# Shaping a minibinder along the strands of a DUF4160 protein

The target is a bacterial DUF4160 domain-containing protein: MQKSGLCYEKFVTNEMPMPTVLLLLGWRLFFYANEGSEPIHIHCRKGDMECKFWLNTQSFDIEEAFSFNVTRAEKRVIRKIIFEHFEYIEKQWELFQGGRNEKTRR

The starting design is a 94-residue minibinder: QRRRRLFRTDKPRELALENGTSDPLTVEVFDEDGNLIARVTVEPGDTAVIIIEGDEVDVTLRWAGKTDNASLYGVNVTLILDPDHVHIDSRPVQ

Here is the predicted structure of the unmutated complex.
């Protein structure tokens, strides 16, 4: 059995927290905290696969930023997940950013 | 057509390869045609930056007996290479 329990602790001082937005079909969708002023996006991870998509809220579409080891079949799966949960992801993004953006900052 | 990529650019992509292990790490980078475009050896904790031309960048990495595929569309990417877990950080190309 594994006893390490130290991988995530190792990144605390030099990494942003990664709150999970959705866990579905083995895919973990999450944000990085403090990503600056990037447009709304979602990070997705499953096993050795990872990708990032921008969400275009005006056109209800997504645009791939990068992919790492994502198979064609799983790309169809993750894209379907993102589209099916688009409004939820958008809402969670607003809540997450709202905690950082006081109205005095714009 | 009004479909505009948010971060599309003709600027080169930066692929940063950080050695997350405790030993020197040799990484070979191949383009989508299988041509070797870079071979770097990175000391533990150090980072090598590979500049790749292209609108959409697709590469294959060979390192530590692994083969990984990466596609970059409008971001520069840092890969922290550890055989147990590759950590990925990305940022828009400005």
């Amino acid at each position: 059995m594994q006893k390490s329990g130290l991988c995530y602790e190792k990144f605390v001082t030099n990494e942003m927290p990664m709150p999970t937005v959705l866990l579905l079909l083995g895919w973990r969708l999450f944000f990085y905290a403090n990503e600056g002023s990037e447009p709304i996006h979602i990070h997705c991870r499953k096993g050795d696969m990872e990708c990032k998509f921008w969400l275009n809220t005006q056109s209800f579409d997504i645009e791939e930023a990068f992919s790492f080891n994502v198979t064609r079949a799983e790309k169809r799966v993750i894209r379907k997940i993102i589209f099916e949960h688009f409004e939820y992801i958008e809402k969670q993004w607003e809540l997450f950013q709202g905690g950082r953006n006081e109205k005095t900052r714009r | 057509q009004r479909r505009r990529r948010l971060f599309r650019t003709d600027k080169p992509r930066e692929l940063a390869l950080e050695n997350g292990t405790s030993d020197p790490l040799t990484v070979e980078v191949f383009d989508e045609d299988g041509n070797l475009i870079a071979r770097v050896t990175v000391e533990p904790g150090d980072t090598a930056v590979i500049i790749i031309e292209g609108d959409e960048v697709d590469v294959t990495l060979r390192w530590a007996g692994k083969t990984d595929n990466a596609s970059l569309y409008g971001v520069n990417v840092t890969l922290i290479l550890d055989p147990d877990h590759v950590h990925i950080d990305s940022r828009p190309v400005q």

The site lies mostly on the target's beta strands. Binder residues Asn69, Ser71 and Tyr73 form backbone hydrogen bonds with target Asn69, Ser67 and Ala65, pairing one strand with another. Nearby binder side chains cover the target's aromatic Phe66 and Phe68, while a loop near the binder's N-terminus reaches target Pro39, Trp54 and Glu63.

Every structure and outcome here is a computer prediction, with no binding measured. Each trial makes one or more substitutions in the template, meaning the best design so far.

## The loops and the paired strand

Trial 1 makes H85G in a binder loop, where the histidine grazes target Arg45. Predicted affinity is about the same, and the template keeps His85. Glycine makes no lasting contact, which suggests that this light touch contributes little.

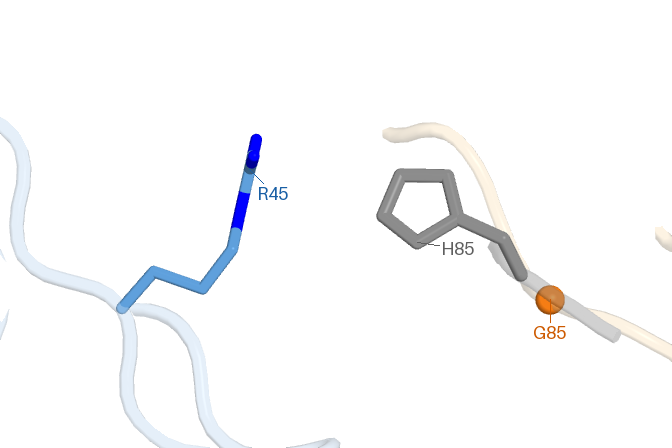
H85G beside target Arg45, with the old side chain in gray, the new residue in orange and the target in blue. Each close-up shows one of several predicted models, with close polar atoms joined by dashes; the discussion ignores those that don't recur across predictions.

Trial 2 combines L6F, A48S and V49T. Binder Leu6 hydrogen-bonds through its backbone to target Glu63, while Ala48 and Val49 sit on a strand away from the interface. Computed binding goes up, and all three substitutions enter the template. Phe6 keeps the backbone bond and now rests against target Trp54, Asn56 and Glu63. An aromatic ring meeting the broad surface of a tryptophan is a plausible source of the gain, though the other two changes may share in it.

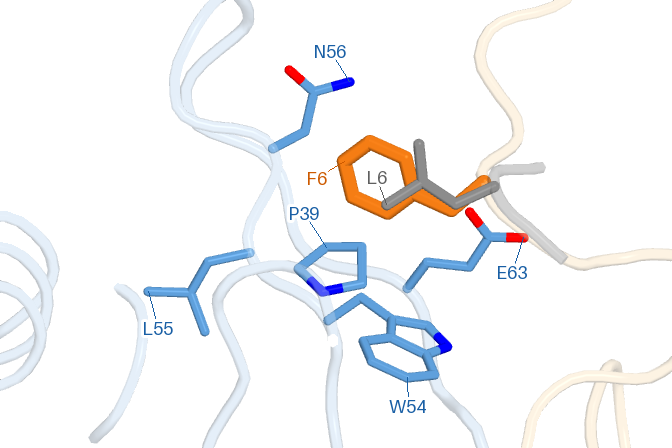
L6F among target Pro39, Trp54, Leu55, Asn56 and Glu63.

Trial 3 tries R8L, V77N and R91Q. Binder Val77 lies against target Phe66, Arg91 brushes target Glu38, and Arg8 has no regular partner. Predicted affinity falls sharply, and the variant is dropped. It cannot be placed reliably on the target. Putting a polar amide into a hydrophobic contact may be costly, but that effect is not isolated.

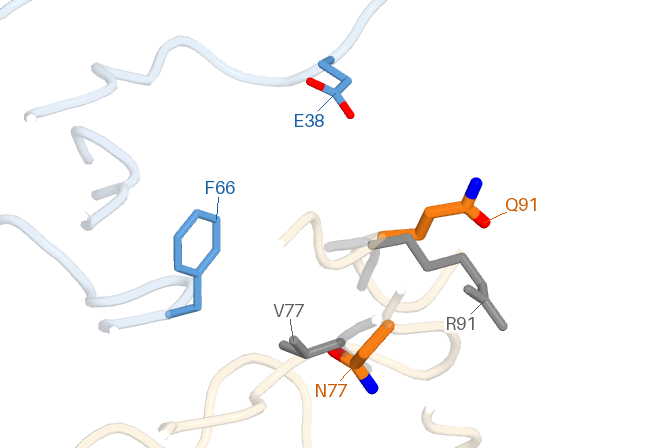
V77N and R91Q with target Phe66 and Glu38.

Trial 4 makes I80T, at a binder strand position that does not engage the target. Computed binding holds level, so Ile80 stays. The threonine makes no contact either. Elsewhere, binder Ser71 gains hydrogen bonds to target Glu64 and Ser67 while binder Tyr73 loses its packing against target Ala65, changes that may offset each other.

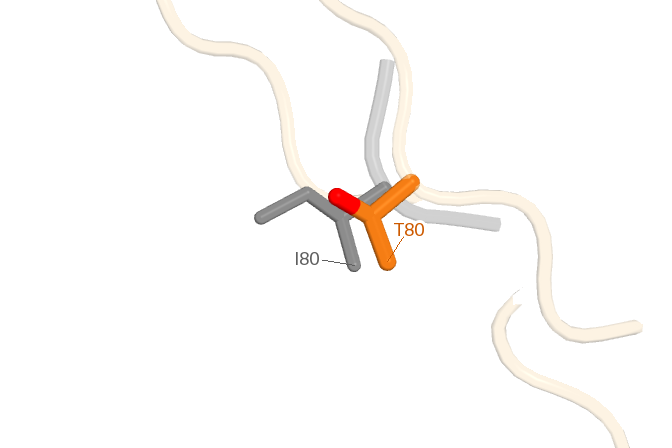
I80T, with no target residue near enough to draw.

Trial 5 makes L72I in the paired strand, where the leucine only skims target Ala65 and Phe66. Predicted affinity rises, and Ile72 joins the template. It skims the same residues, so the contacts do not explain the gain. Beta-branched side chains generally favor strands, and isoleucine may help hold this one in shape for pairing.

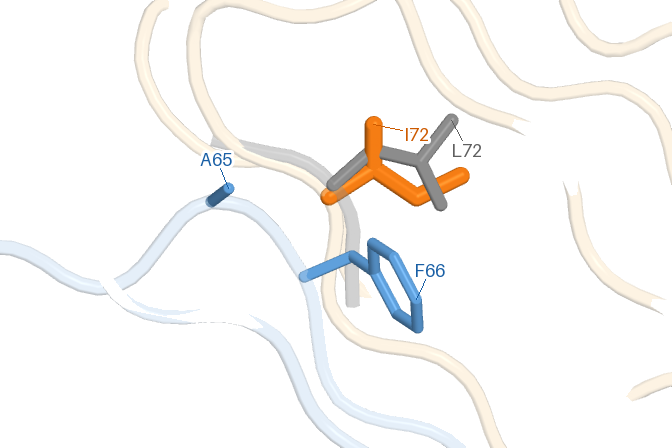
L72I next to target Ala65 and Phe66.

## Around target Trp54, Glu63 and Lys52

Trial 6 brings together F6E, Y73R and H87S. Binder Phe6 contacts target Trp54, Leu55, Asn56 and Glu63. Binder Tyr73 lies over target Glu64 and Ala65, and His87 just reaches target Tyr32. Computed binding goes down steeply, leaving the template as it was. No dependable binding arrangement emerges. Two aromatic side chains are gone, and the new glutamate could repel target Glu63, so there are several possible causes.

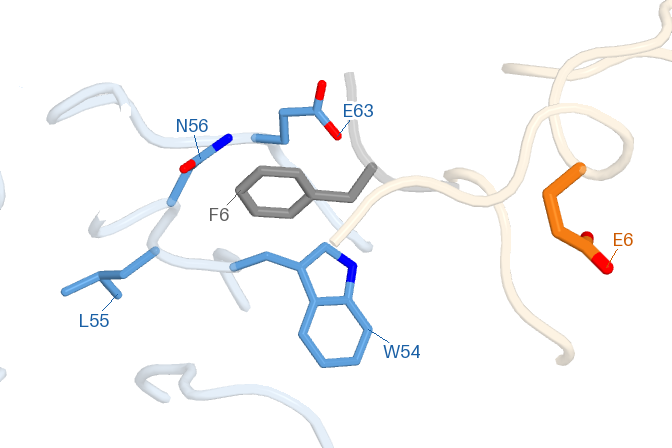
F6E laid onto the earlier design's pose, with target Trp54, Leu55, Asn56 and Glu63.

Trial 7 makes R3A, R5V and S90T. Binder Arg3 is free of the target, Arg5 leans on target Glu63, and Ser90 hydrogen-bonds to target Lys52 while touching Phe66. Predicted affinity falls, and none of the three is kept. Thr90 preserves the serine's contacts, but Val5 only brushes target Pro39, and binder Phe6 loses its backbone bond to Glu63. New packing against target Phe66 from binder Ala70, Ile72 and Val77 does not compensate. Removing positive charge near an acidic patch may be part of the cost.

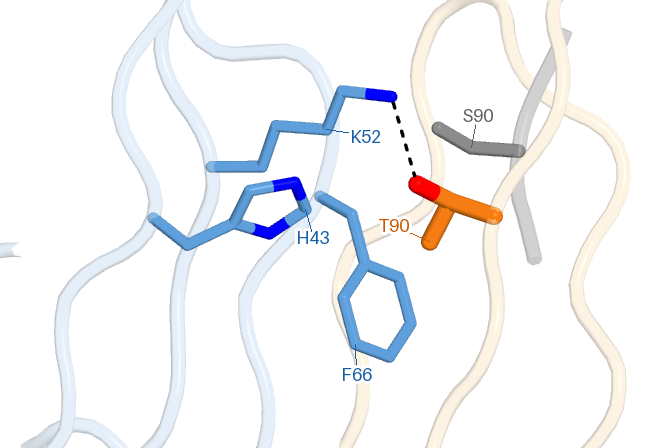
S90T with target His43, Lys52 and Phe66.

Trial 8 makes R62T, on a binder strand where the arginine has no sustained contact with the target. The result is a large fall in predicted affinity, and Arg62 stays. Thr62 does not engage the target either, so the contacts offer no explanation. The arginine may matter to the binder's own fold.

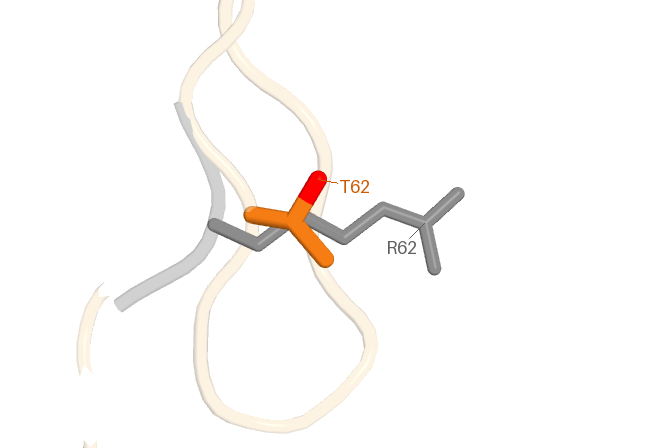
R62T, with no target residue close enough to show.

## Where the strand meets target Phe68 and Asn69

Trial 9 pairs F7L with D68F. Binder Phe7 sits against target Pro39 and Trp54, while binder Asp68 touches target Phe68 and Asn69 and hydrogen-bonds to the latter. Computed binding goes down, and the pair is set aside. Leu7 contacts Trp54 and Glu63 but leaves Pro39, and its neighbor Phe6 comes away from target Trp54 and Asn56. The new ring at binder position 68 meets target Phe68 but cannot supply the hydrogen bond. Either the altered loop packing or the lost bond could account for the fall.

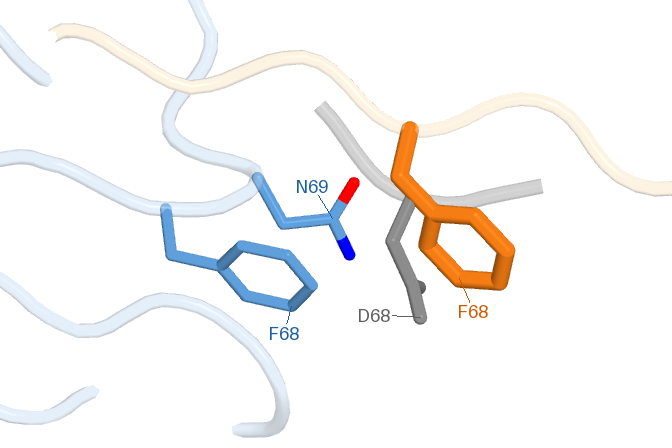
The binder's D68F beside target Phe68 and Asn69.

Trial 10 tests R5M, N69L and I88L. Binder Arg5 touches target Glu63, binder Asn69 pairs through its backbone with target Asn69, and binder Ile88 nestles among target Glu50, Phe66 and Phe68. Predicted affinity drops far below that of the template, which stands. The modelled complex is too uncertain to give contacts. Leucine's different branching might fit the aromatic patch poorly, but either of the other substitutions could be responsible.

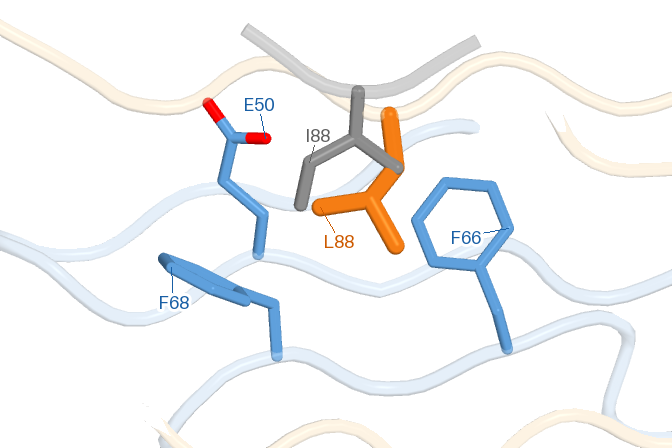
I88L with target Glu50, Phe66 and Phe68.

Trial 11 makes F6N, D68T and N69Q. These replace the binder's ring against target Trp54, its aspartate bonded to target Asn69, and its backbone partner for that same residue. Computed binding goes down, and the template is unchanged. The binder shifts position: Asn6 finds no stable contact, and Phe7 leaves target Pro39 and Trp54. Thr68 touches target Phe68 without the hydrogen bond, whereas Gln69 keeps the backbone pairing. The ring at position 6 may help seat the whole loop, though this trial cannot single it out.

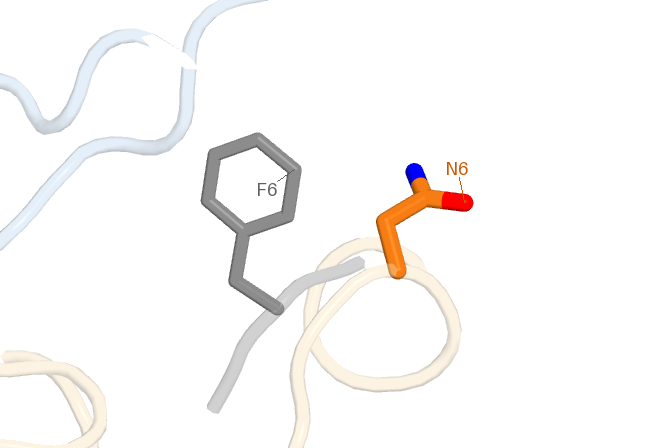
F6N with the old binder laid onto the new pose and no target residue near enough to draw.

## The aromatic face around target Phe66

Trial 12 makes A70F in the paired strand, where alanine lightly touches target Ser67 and Phe68. Predicted affinity is essentially unchanged, and Ala70 remains. The ring presses against target Phe66, Ser67 and Phe68, but binder Leu79 loses its contact with Phe68. One hydrophobic contact seems to be traded for another.

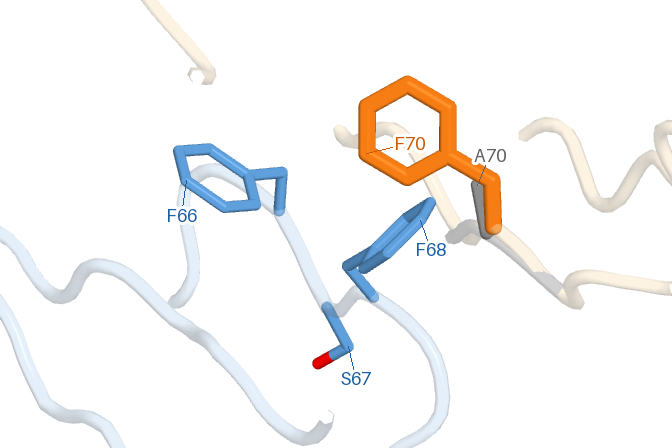
A70F with target Phe66, Ser67 and Phe68.

Trial 13 combines A70L and S90Y, replacing that same alanine and the binder serine that meets target Lys52 and Phe66. Computed binding goes down a long way, and neither is adopted. Leu70 contacts target Phe68. Tyr90 hydrogen-bonds to target His43 and Lys52 and still touches Phe66, and binder Ser71 gains a bond to target Ser67, but binder Pro92 lifts off target Trp54. The tyrosine may be too bulky for the end of its strand to settle, although it is not tested alone.

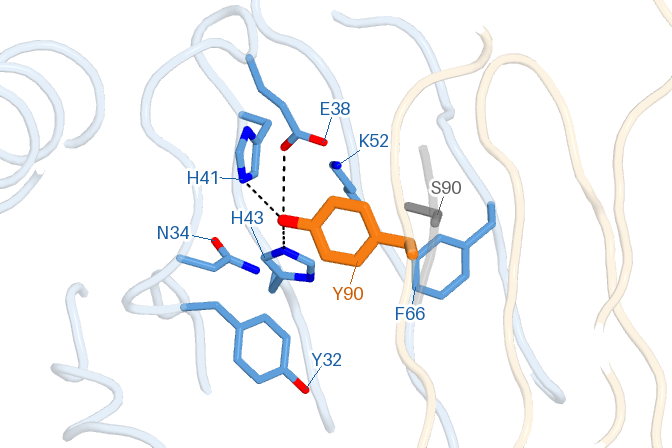
S90Y surrounded by target residues including His43, Lys52 and Phe66.

Trial 14 introduces F7Y and V75Y. Binder Phe7 contacts target Pro39 and Trp54, and binder Val75 rests on target Ala65. Predicted affinity falls steeply, so both original residues stay. Tyr7 keeps the old contacts, while Tyr75 reaches Trp54 instead of Ala65. Binder Ile88 gains a backbone bond to target Tyr32, but Pro92 again loses Trp54. Crowding around the tryptophan is a reasonable guess.

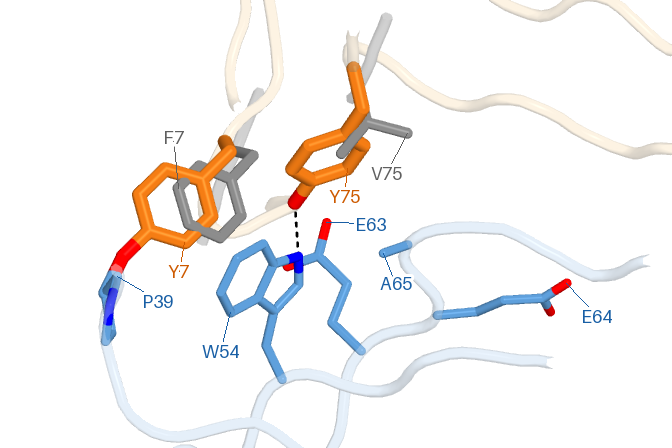
F7Y and V75Y with target Pro39, Trp54, Glu63, Glu64 and Ala65.

Trial 15 makes A70I, returning to the alanine beside target Ser67 and Phe68. Computed binding hardly moves, and the template keeps alanine. Ile70 contacts target Phe68 while binder Leu79 loses it, as happens with A70F. The two binder positions appear to compete for the same ring.

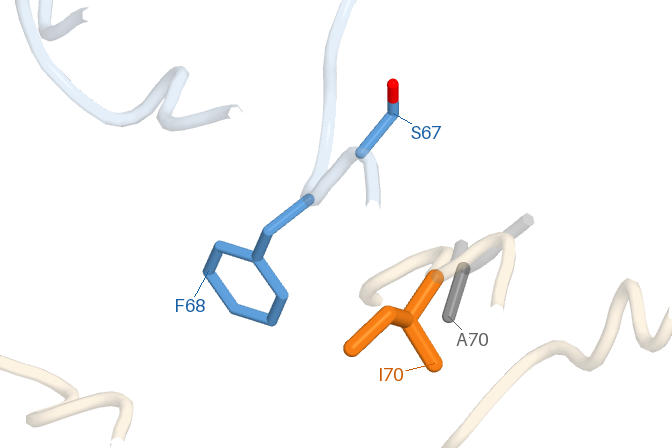
A70I next to target Ser67 and Phe68.

Trial 16 changes neighbors in the paired strand with I72V and Y73E. Binder Ile72 grazes target Ala65 and Phe66, while Tyr73 covers target Glu64 and Ala65 and bonds to the latter's backbone. There is a large drop in predicted affinity, and the variant is discarded. Its position on the target is unresolved. A glutamate facing target Glu64 would replace ring packing with charge repulsion, a likely cost, though the smaller valine may also contribute.

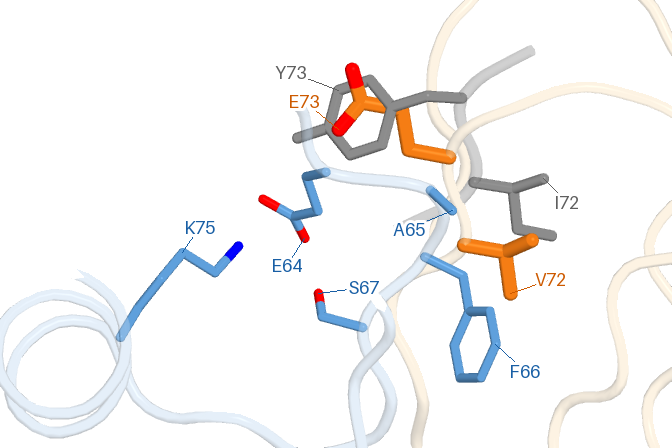
Y73E and I72V laid onto the earlier design's pose, with target Glu64, Ala65, Phe66, Ser67 and Lys75.

Trial 17 makes R13L and L79F. Binder Arg13 lies on a strand outside the interface, and Leu79 touches target Phe68. Computed binding goes up, and both substitutions pass into the template. Leu13 stays clear of the target, while Phe79 keeps the contact with Phe68. Ring against ring may be a better fit, but an indirect effect of Leu13 cannot be excluded.

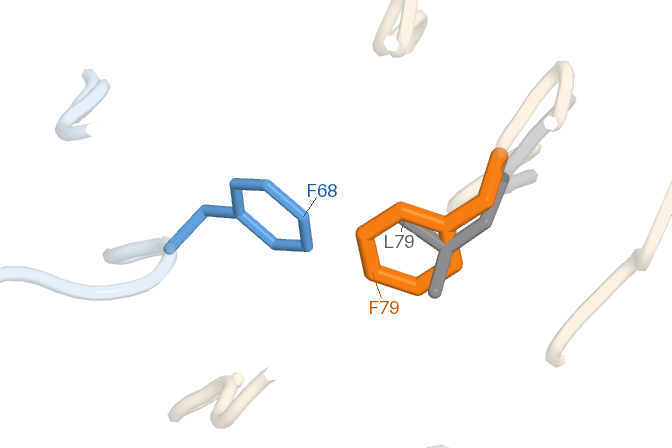
L79F beside target Phe68.

## The outer edges of the interface

Trial 18 combines F6K, D68Y and R91H. In this template, binder Phe6 contacts target Trp54 and Asn56, Asp68 touches target Phe68 and bonds to target Asn69, and Arg91 brushes target Glu38. Predicted affinity falls, and the template stands. Lys6 makes only a backbone bond to target Glu63, and Tyr68 keeps the packing but loses the hydrogen bond. His91 bonds to Glu38, and binder Phe7 and Ser90 gain backbone bonds to target Glu63 and Lys52. These additions apparently cannot replace what Phe6 and Asp68 provide.

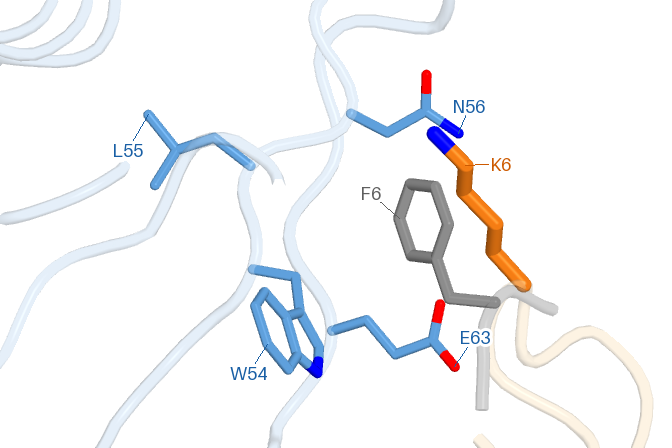
F6K with target Trp54, Leu55, Asn56 and Glu63.

## The whole interface

The best design comes from trial 17 and carries L6F, R13L, A48S, V49T, L72I and L79F. Its predicted affinity is far above that of the start, and its interface is modelled with confidence.

Its sequence is: QRRRRFFRTDKPLELALENGTSDPLTVEVFDEDGNLIARVTVEPGDTSTIIIEGDEVDVTLRWAGKTDNASIYGVNVTFILDPDHVHIDSRPVQ

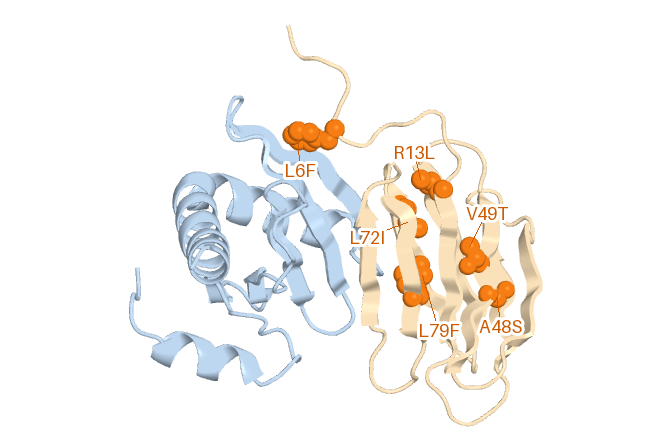
The final complex, with the target in pale blue, the binder in pale orange and side chains that differ from the start as orange spheres.

The predictions favor a binder that pairs its backbone with the target through positions 69, 71 and 73. On that strand they prefer isoleucine to leucine at 72, the only gain traced to a single substitution. They also favor keeping Tyr73 over target Glu64 and Ala65, and Asp68 as a hydrogen-bond partner for target Asn69.

Around the strand, they favor hydrophobic cover for the target's rings: binder Phe6, Phe7 and Pro92 on Trp54, binder Phe79 and Val86 on Phe68, and binder Ile88 across Phe66 and Phe68. Compact side chains seem to suit binder positions 75 and 90, with valine against target Ala65 and serine bonded to target Lys52. Binder Arg5 sits well beside the acidic target Glu63.

The changes to avoid appear to be polar or charged replacements for the binder's rings at 6 and 73, and bulky residues at 75 and 90, although all of these come from combined substitutions. Enlarging binder Ala70 brings no predicted benefit, and Arg62 is worth keeping even though it lies outside the interface.